Designing a minibinder against the HigB toxin

The target is the HigB toxin protein from Actinomycetes, or possibly one domain of it. The binder is an 89-residue miniprotein.

Target sequence: MQIEYGDEDLRRLAEDRDITSLRWERAVIAAYRKKLQIVDGAMDMRDLRAMRSVGLERIDTGSAENCYSIRLNEGYRLAFALRLEDADLVVVVLELVDVSVKGGVR

Starting binder: GTVITLPPGMTASEIKKIGLEAIKKVLDLDISLDDVEVDFLERRRKGERQLRFKFKLSDDLSVFVFYKNNRLLIFDDDDDNILVRKEEQ

The predicted pose of the binder on its target:
Amino acid sequence: MQIEYGDEDLRRLAEDRDITSLRWERAVIAAYRKKLQIVDGAMDMRDLRAMRSVGLERIDTGSAENCYSIRLNEGYRLAFALRLEDADLVVVVLELVDVSVKGGVR
Amino acid sequence: GTVITLPPGMTASEIKKIGLEAIKKVLDLDISLDDVEVDFLERRRKGERQLRFKFKLSDDLSVFVFYKNNRLLIFDDDDDNILVRKEEQ
């Protein structure tokens, strides 16, 4: 699927493997880059849904945009929006969500 | 995931064979290529050829092969497993 970014740091991390960030631990950044390879290779959401470790979940935001998350590791999820652009699915990377605390369900 | 770089101009059948041989080698499978259920998609997106193979190896194991830009990425349905070792450049 095509990937766009709503966060400049997440874009830079995806586009240059030598860039670091203090916003997240190295293990989280590595998991983010690995999951982006899967998203890039997937034809549509059915491919993501079929991969058990991806842990695809829909986020109910009450908005018109379809928002989802996928598992990065035990403490983080990648949140994204899904759009159609001409007949292409576009994944818009939004944020890495910390779900390591008890109340991480939403 | 592991990346395998391929020469240009390969057919979908040739790419399928390479992906499945890599899977058989890493998992030490003794199966015929003709016995593996495959779900195949091909499309062209912005002039780029993309292929996806989903090989069902058992009720509990599927392996995905993604092809883009003359590269294969191979993942099982638990993406923490690397089926093909790096260093193909």
């Amino acid at each position: 699927m095509q990937i766009e970014y709503g966060d400049e740091d997440l874009r830079r991390l995806a586009e240059d493997r030598d860039i670091t960030s203090l916003r997240w631990e190295r293990a989280v950044i590595a998991a983010y880059r690995k999951k982006l390879q899967i998203v890039d290779g997937a034809m549509d959401m059915r491919d993501l849904r079929a991969m058990r470790s991806v842990g695809l979940e829909r986020i109910d935001t009450g908005s018109a945009e379809n928002c989802y998350s996928i598992r990065l590791n035990e403490g983080y999820r990648l949140a994204f929006a899904l759009r159609l652009e001409d007949a292409d699915l576009v994944v818009v990377v939004l944020e890495l969500v910390d779900v390591s605390v008890k109340g991480g369900v939403r | 995931g592991t990346v395998i770089t391929l020469p240009p101009g390969m057919t979908a059948s040739e790419i399928k064979k390479i992906g499945l041989e890599a899977i058989k080698k890493v998992l030490d499978l003794d199966i015929s290529l003709d016995d593996v259920e495959v779900d195949f998609l091909e499309r062209r997106r912005k002039g780029e050829r993309q292929l996806r193979f989903k090989f069902k190896l058992s009720d509990d194991l599927s392996v995905f092969v993604f092809y883009k830009n003359n590269r294969l990425l191979i993942f099982d349905d638990d993406d923490d497993n690397i089926l093909v070792r790096k260093e193909e450049q």

The site is largely helical and runs from target Lys34 to Val54, with Asp88 nearby. It combines the nonpolar Ile38, Met43 and Met51 with acidic and basic side chains, and the binder meets it with strands and loops. Every structure and outcome here is computed, and none is measured. Each mutant is compared with the parent, meaning the best design so far, and substitutions always refer to the binder.

1. Is Glu42Met + Phe66Lys predicted to retain less affinity than the parent? Result: Yes, far less, and no reliable pose emerges. Binder Glu42 only grazes target Met43 in the parent, whereas Phe66, on the third strand, covers target Ile38, Gly41, Ala42 and Met51. Putting a charge on that nonpolar patch is the likelier problem.

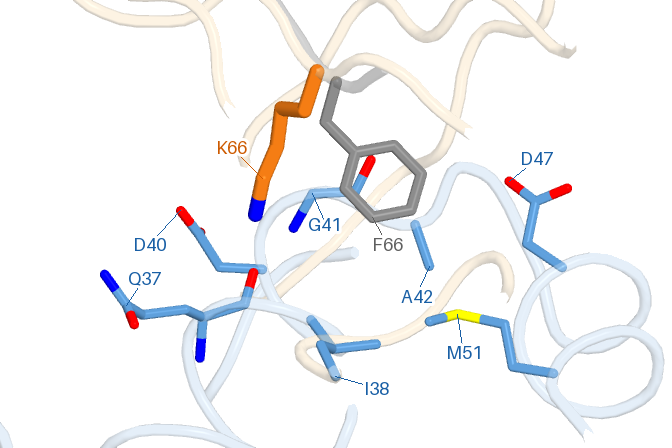
Phe66Lys laid onto the parent's pose near target Ile38, Gly41 and Met51, with the old side chain gray, the new one orange and target residues blue. Each close-up shows one of several predicted models, with close polar atoms joined by dashes; the text follows the consensus of the predictions, so the two can differ.

2. What does Arg45Thr + Gln50Ile + Phe64Asn do to predicted binding? Result: It weakens it greatly, leaving the pose uncertain. In the parent, these positions rest against target Asp88, Met43, and Ala50 with Met51, respectively. A small, polar asparagine probably replaces the ring poorly, though any of the substitutions could contribute.

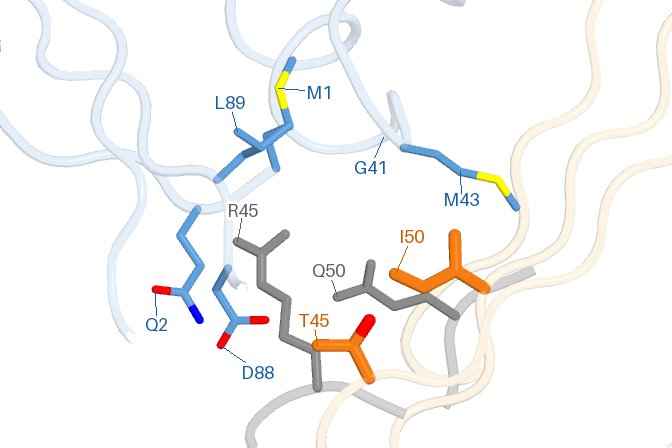
Arg45Thr and Gln50Ile with target Met43 and Asp88.

3. Does Lys46His + Gln50Val + Asp80Trp favour or disfavour binding in the model? Result: It disfavours binding, and the binder cannot be placed with confidence. Tryptophan cannot reproduce the salt bridge from binder Asp80 to target Lys34, which may matter. The parent's Gln50 lies against target Met43, while its Lys46 scarcely reaches target Gln2.

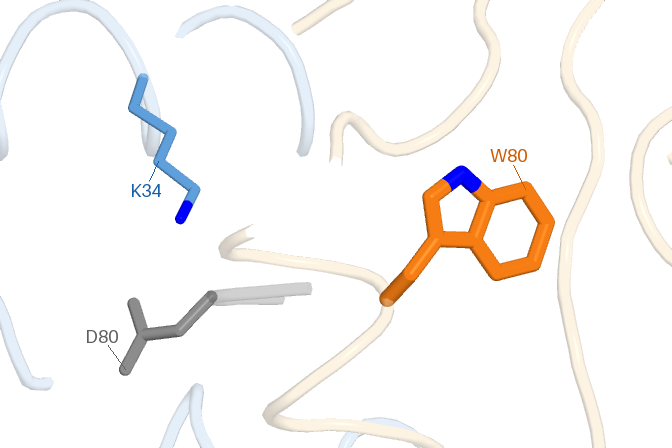
Asp80Trp laid onto the parent's pose beside target Lys34.

4. Does Leu41Arg + Asp78Lys leave predicted affinity intact? Result: Affinity actually increases, and this mutant becomes the parent. On the first strand, leucine merely brushes target Met43 and Arg46. Arginine packs against both and forms salt bridges with target Asp44 and Asp47, which plausibly outweigh the nearby positive charge of target Arg46. Binder position 78 stays marginal, although its contribution cannot be separated.

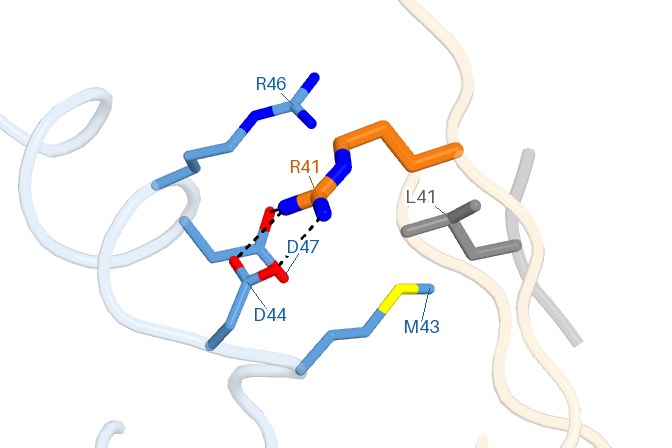
Leu41Arg among target Met43, Asp44, Arg46 and Asp47.

5. Phe64Leu + Phe75Lys: keep or toss? Result: Toss; predicted binding worsens sharply, with no dependable pose. The parent's Phe64 covers target Ala50 and Met51, and its Phe75 lies on target Lys34, Gln37 and Ile38. Both rings disappear, and the new lysine would probably sit poorly between a like charge and a nonpolar side chain.

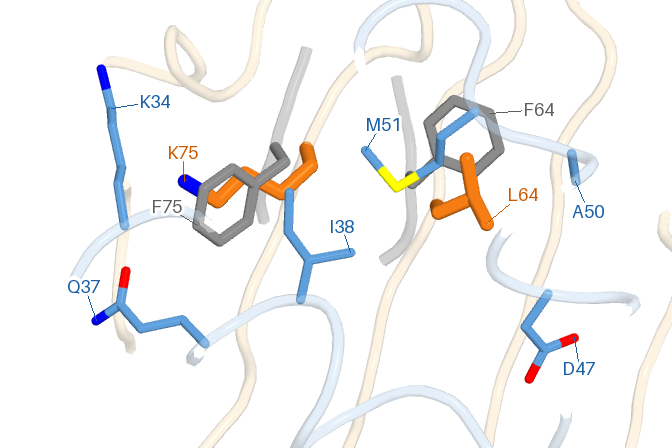
Phe75Lys and Phe64Leu with target Lys34, Ile38, Ala50 and Met51.

6. What's the verdict on Arg52Thr + Lys78Arg? Result: Indifferent; predicted binding barely changes, so the parent stays. On the second strand, Thr52 still packs against target Asp47, with a hydrogen bond replacing the salt bridge. That salt bridge therefore seems dispensable here. Binder position 78 remains peripheral.

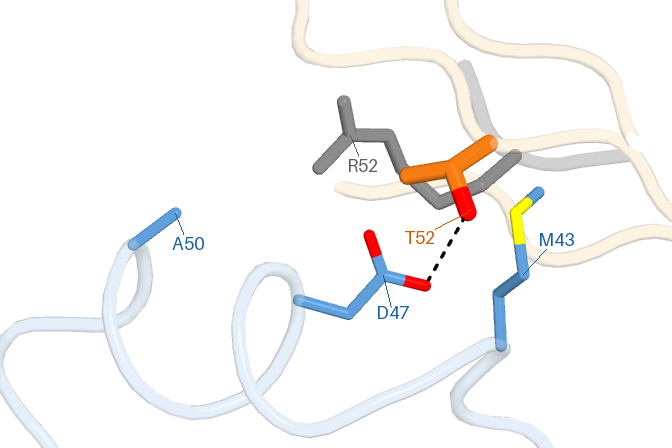
Arg52Thr near target Met43, Asp47 and Ala50.

7. Is Glu42Trp + Arg43Tyr + Lys46Arg expected to hold less affinity than the parent? Result: Yes, much less. Binder Trp42 hardly touches the target, and binder Arg46 preserves the salt bridge to target Asp88. Tyr43 packs on target Met43 but lacks arginine's hydrogen bond to that residue's backbone, a plausible cause. Binder Asp79 also loses touch with target Ser53.

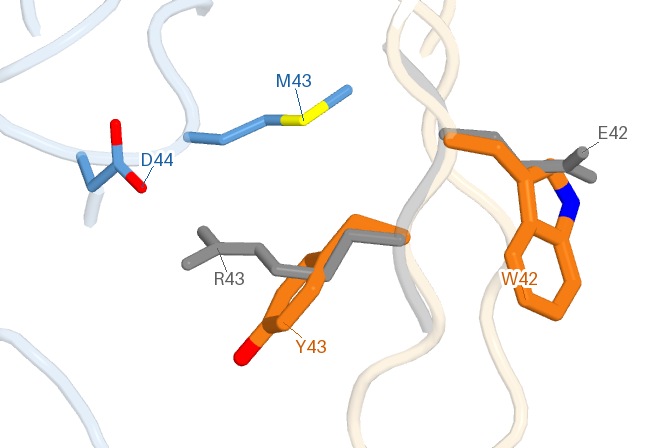
Arg43Tyr and Glu42Trp beside target Met43 and Asp44.

8. What does Arg43Tyr + Leu73Glu do to modelled binding? Result: It weakens it severely. Tyr43 again forfeits the bond to the target Met43 backbone, this time bonding to target Asp88 instead. Glu73, on the fourth strand, loses most of leucine's packing against target Gln37. The repeated decline suggests that binder Arg43 matters, though neither mutant tests it alone.

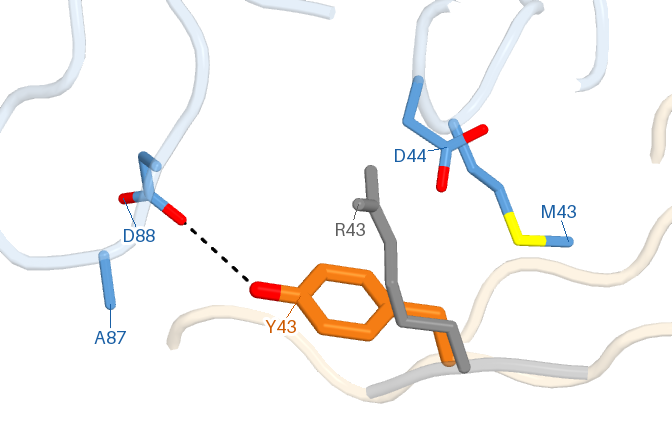
Arg43Tyr with target Met43, Asp44, Ala87 and Asp88.

9. Does Lys46Tyr + Phe64Leu favour or disfavour predicted binding? Result: It disfavours it. In a binder loop, Tyr46 exchanges the salt bridge to target Asp88 for a hydrogen bond and packing. The smaller Leu64 reaches target Met51 but no longer Ala50. Either the lost charge pairing or the reduced coverage could explain the drop.

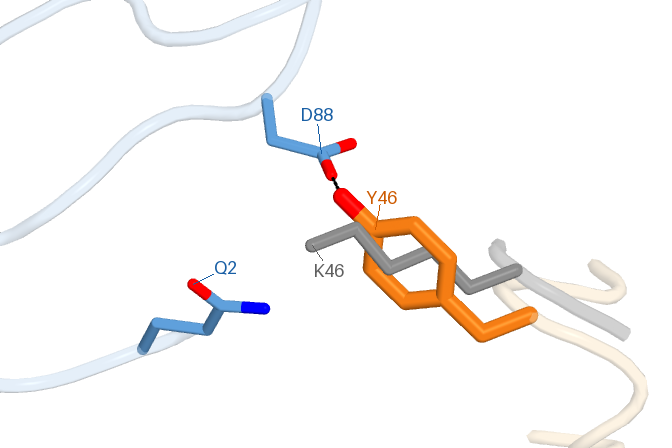
Lys46Tyr near target Gln2 and Asp88.

10. Does Arg41His + Asp77Gly + Asp79Pro leave computed affinity intact? Result: No, it drops steeply, and no trustworthy pose is found. Histidine is shorter and mostly neutral, so probably cannot replace arginine at target Asp44 and Asp47. The parent's loop aspartates both bond to target Ser53, and Asp79 also pairs with target Lys35. Glycine and proline may reshape that loop.

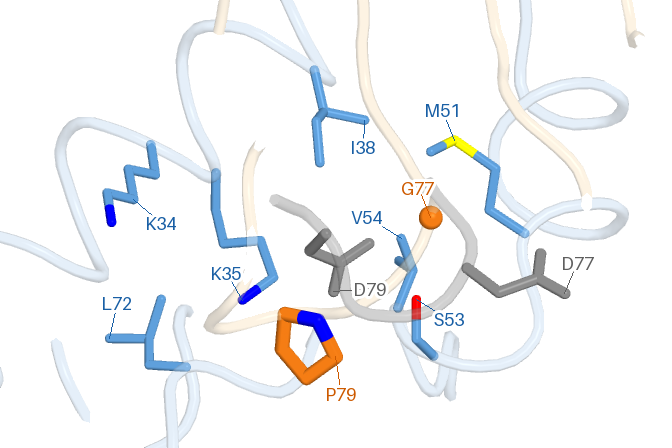
Asp79Pro and Asp77Gly near target Lys34, Lys35 and Ser53.

11. Arg52Ser + Phe66Asn: keep or toss? Result: Toss; binding is predicted to worsen. Ser52 hydrogen-bonds to target Asp47 but no longer packs against it. Asn66 bonds to the target Gly41 backbone while giving up target Ala42 and Met51. Since the parent tolerates threonine at 52, the lost ring is the stronger suspect.

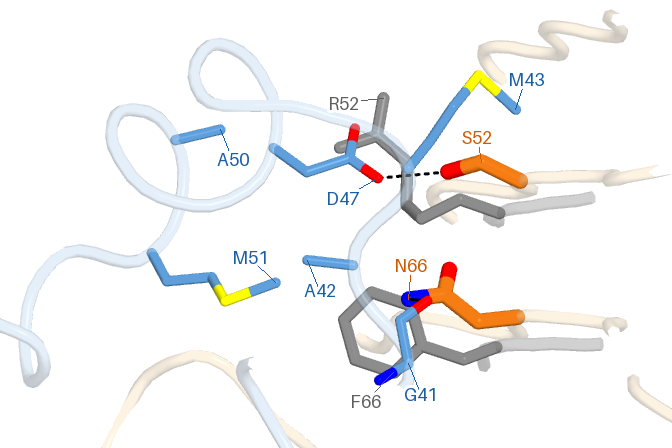
Phe66Asn and Arg52Ser with target Gly41, Ala42, Asp47 and Met51.

12. What's the verdict on Arg41Glu + Phe66Ala + Lys78Gln? Result: Unfavourable, with much weaker predicted binding. Glu41 pairs with target Arg46, but loses the bridges to target Asp44 and Asp47 and brings a like charge close to Asp44. Ala66 touches only target Gly41. Both changes probably hurt, despite a new backbone hydrogen bond from Gln78 to target Ser53.

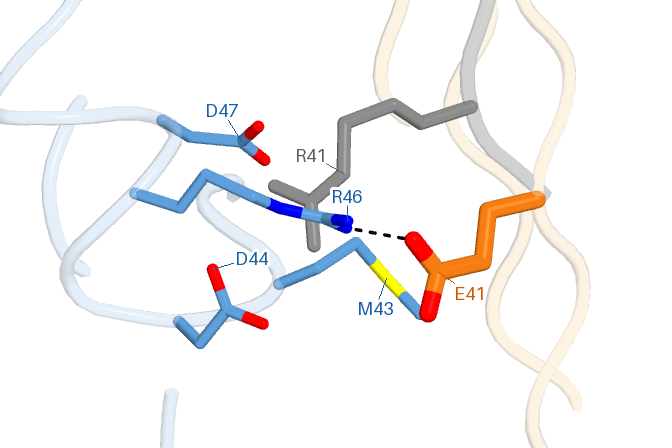
Arg41Glu among target Met43, Asp44, Arg46 and Asp47.

13. Is Arg41Lys + Phe66Tyr + Asp79Glu predicted to retain less affinity than the parent? Result: Yes, far less, although each substitution is conservative. Lys41 keeps the salt bridges and Tyr66 keeps the packing. The longer Glu79, however, loses aspartate's hold on target Lys34, Lys35, Ile38 and Ser53, and the pose shifts. The loop's fit may depend on side-chain length as well as charge.

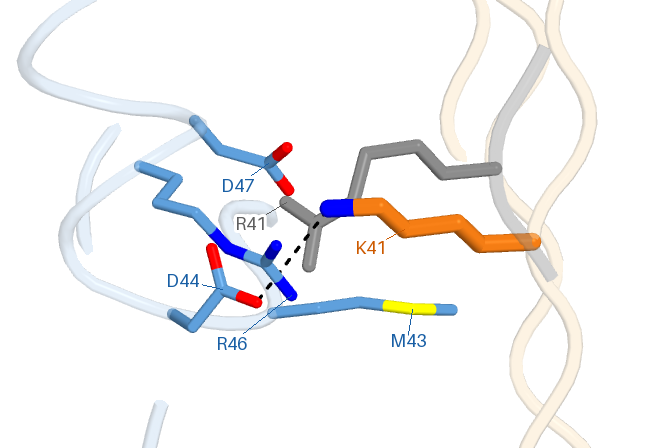
Arg41Lys with target Met43, Asp44, Arg46 and Asp47.

14. What does Arg43Trp + Asp79Lys do to predicted binding? Result: It weakens it. Trp43 packs on target Ala42 and Met43 without the backbone hydrogen bond. Lys79 makes no lasting contact, perhaps repelled by the target's lysines. The binder shifts, and its Asp80 takes over the bonds to target Lys34 and Lys35, which may soften the loss.

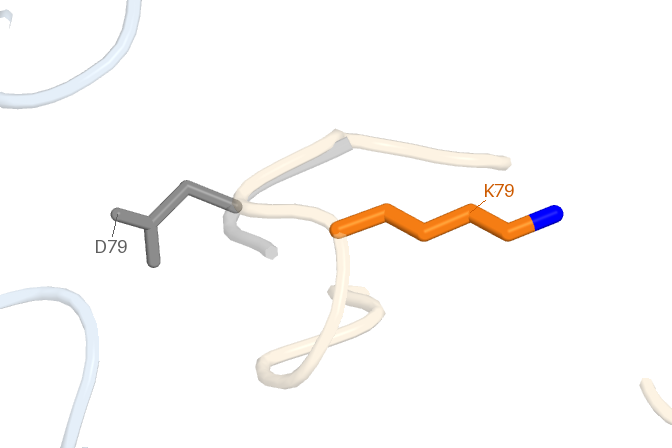
Asp79Lys, with the old binder laid onto the new pose and no target residue close enough to draw.

15. Does Gly19Ser + Ile82Leu favour or disfavour binding in the model? Result: It favours binding, and this mutant becomes the parent. Neither position, in the first helix and fifth strand respectively, touches the target steadily before or after. Binder Asp77 and Asp80 gain backbone bonds to target Ser53 and Lys34, while Asp79 releases target Lys35. The effect appears indirect, and the contacts do not clearly explain it.

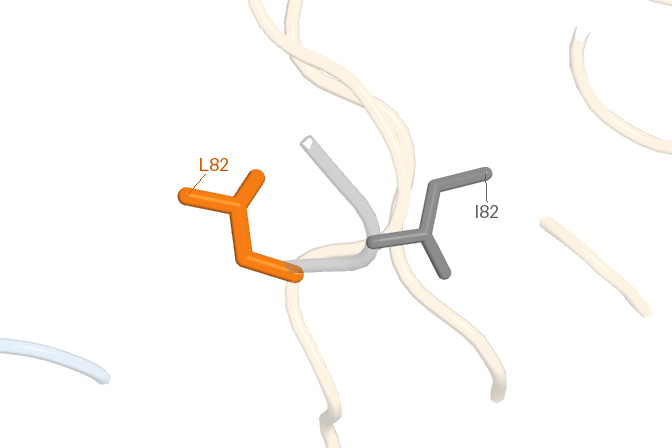
Ile82Leu, with no target residue close enough to draw.

16. Does Gln50Glu + Ser62Lys leave predicted affinity intact? Result: No, it drops. Binder position 50 only skims target Met43 in either form, and position 62 has no steady contact. Binder Arg41 stops packing against target Arg46, but the contacts offer no clear cause.

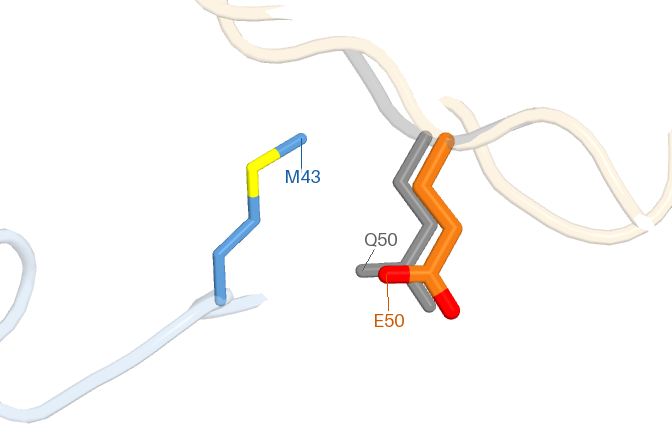
Gln50Glu beside target Met43.

17. Arg43Pro + Lys68Leu: keep or toss? Result: Toss; modelled binding is far worse, and the pose is unresolved. The parent's Arg43 bonds to the target Met43 backbone, while its Lys68 grips both the backbone and the carboxylate of target Asp40. Neither new side chain can donate such bonds, and proline may also distort the first strand.

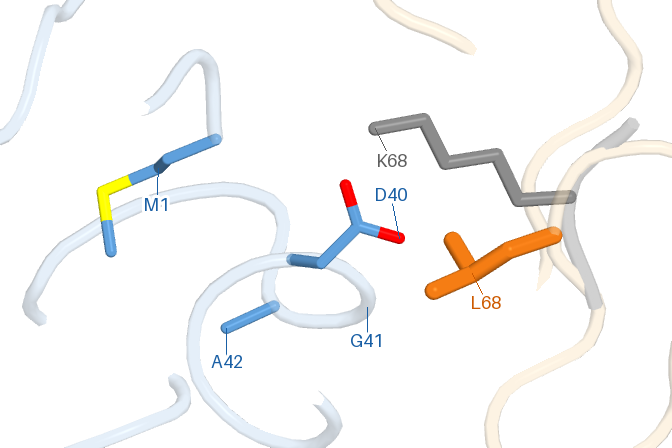
Lys68Leu laid onto the parent's pose near target Asp40, Gly41 and Ala42.

18. What's the verdict on Lys68Pro + Asp77Gln? Result: Unfavourable; predicted binding is much weaker. Pro68 merely rests on target Gly41, leaving Asp40 without its lysine partner. Gln77 still bonds to target Ser53 but loses the backbone-to-backbone link. The missing lysine is a reasonable suspect, as is proline within a strand.

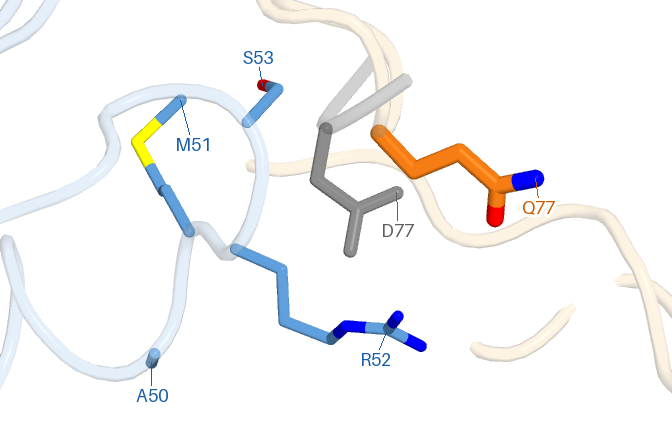
Asp77Gln near target Met51, Arg52 and Ser53.

19. Is Leu29Val + Ser32Lys + Leu61His expected to retain less affinity than the parent? Result: No, it holds more, and the substitutions are kept. None of these loop and strand positions contacts the target steadily. Elsewhere, binder Leu73 gains packing on target Ile38, and Phe75 and Asp77 on target Met51, while Asp77 loses backbone bonds to target Ser53. The binder may seat better, but the contacts do not show why.

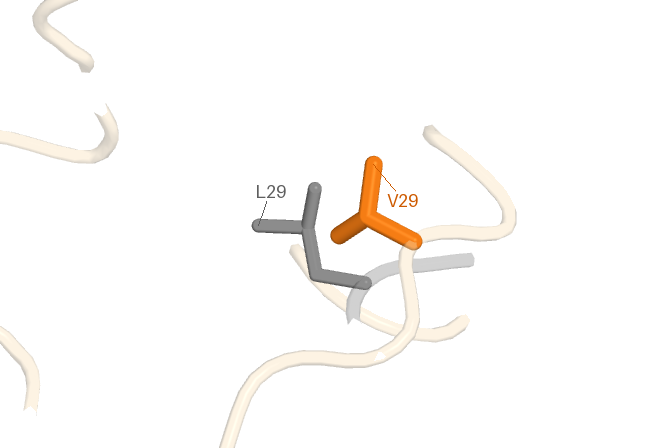
Leu29Val, with no target residue close enough to draw.

The best design is mutant 19, carrying Gly19Ser + Leu29Val + Ser32Lys + Leu41Arg + Leu61His + Asp78Lys + Ile82Leu. It has a confidently modelled interface and is predicted to bind far better than the starting binder.

Final binder: GTVITLPPGMTASEIKKISLEAIKKVLDVDIKLDDVEVDFRERRRKGERQLRFKFKLSDDHSVFVFYKNNRLLIFDDKDDNLLVRKEEQ

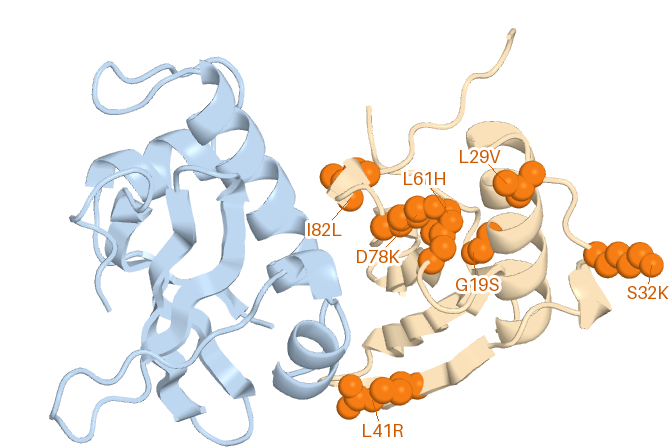
The whole final complex, with the target pale blue, the binder pale orange and side chains that differ from the start as orange spheres.

What does this target want from a binder? The predictions favour a nonpolar centre, with binder Phe64, Phe66, Leu73 and Phe75 covering target Ile38, Gly41, Ala42, Ala50 and Met51. Beside it they favour positive side chains: binder Arg41 for target Asp44 and Asp47, Lys68 for Asp40, Arg45 and Lys46 for Asp88, and Arg43 for the Met43 backbone. At the basic end they favour aspartates in binder positions 77, 79 and 80. In the final model, Asp77 bonds to target Arg52 and Ser53, and Asp80, rather than Asp79, pairs with target Lys34, Lys35 and Arg71.

Binder positions 52 and 78 appear to allow some variation, and changes away from the interface can help or harm. Because every mutant combines substitutions, individual roles remain inferences. The predictions argue against shrinking or charging the phenylalanines, replacing Arg43, reversing the charge at 41 or 79, and putting proline into the contacting strands or the aspartate loop.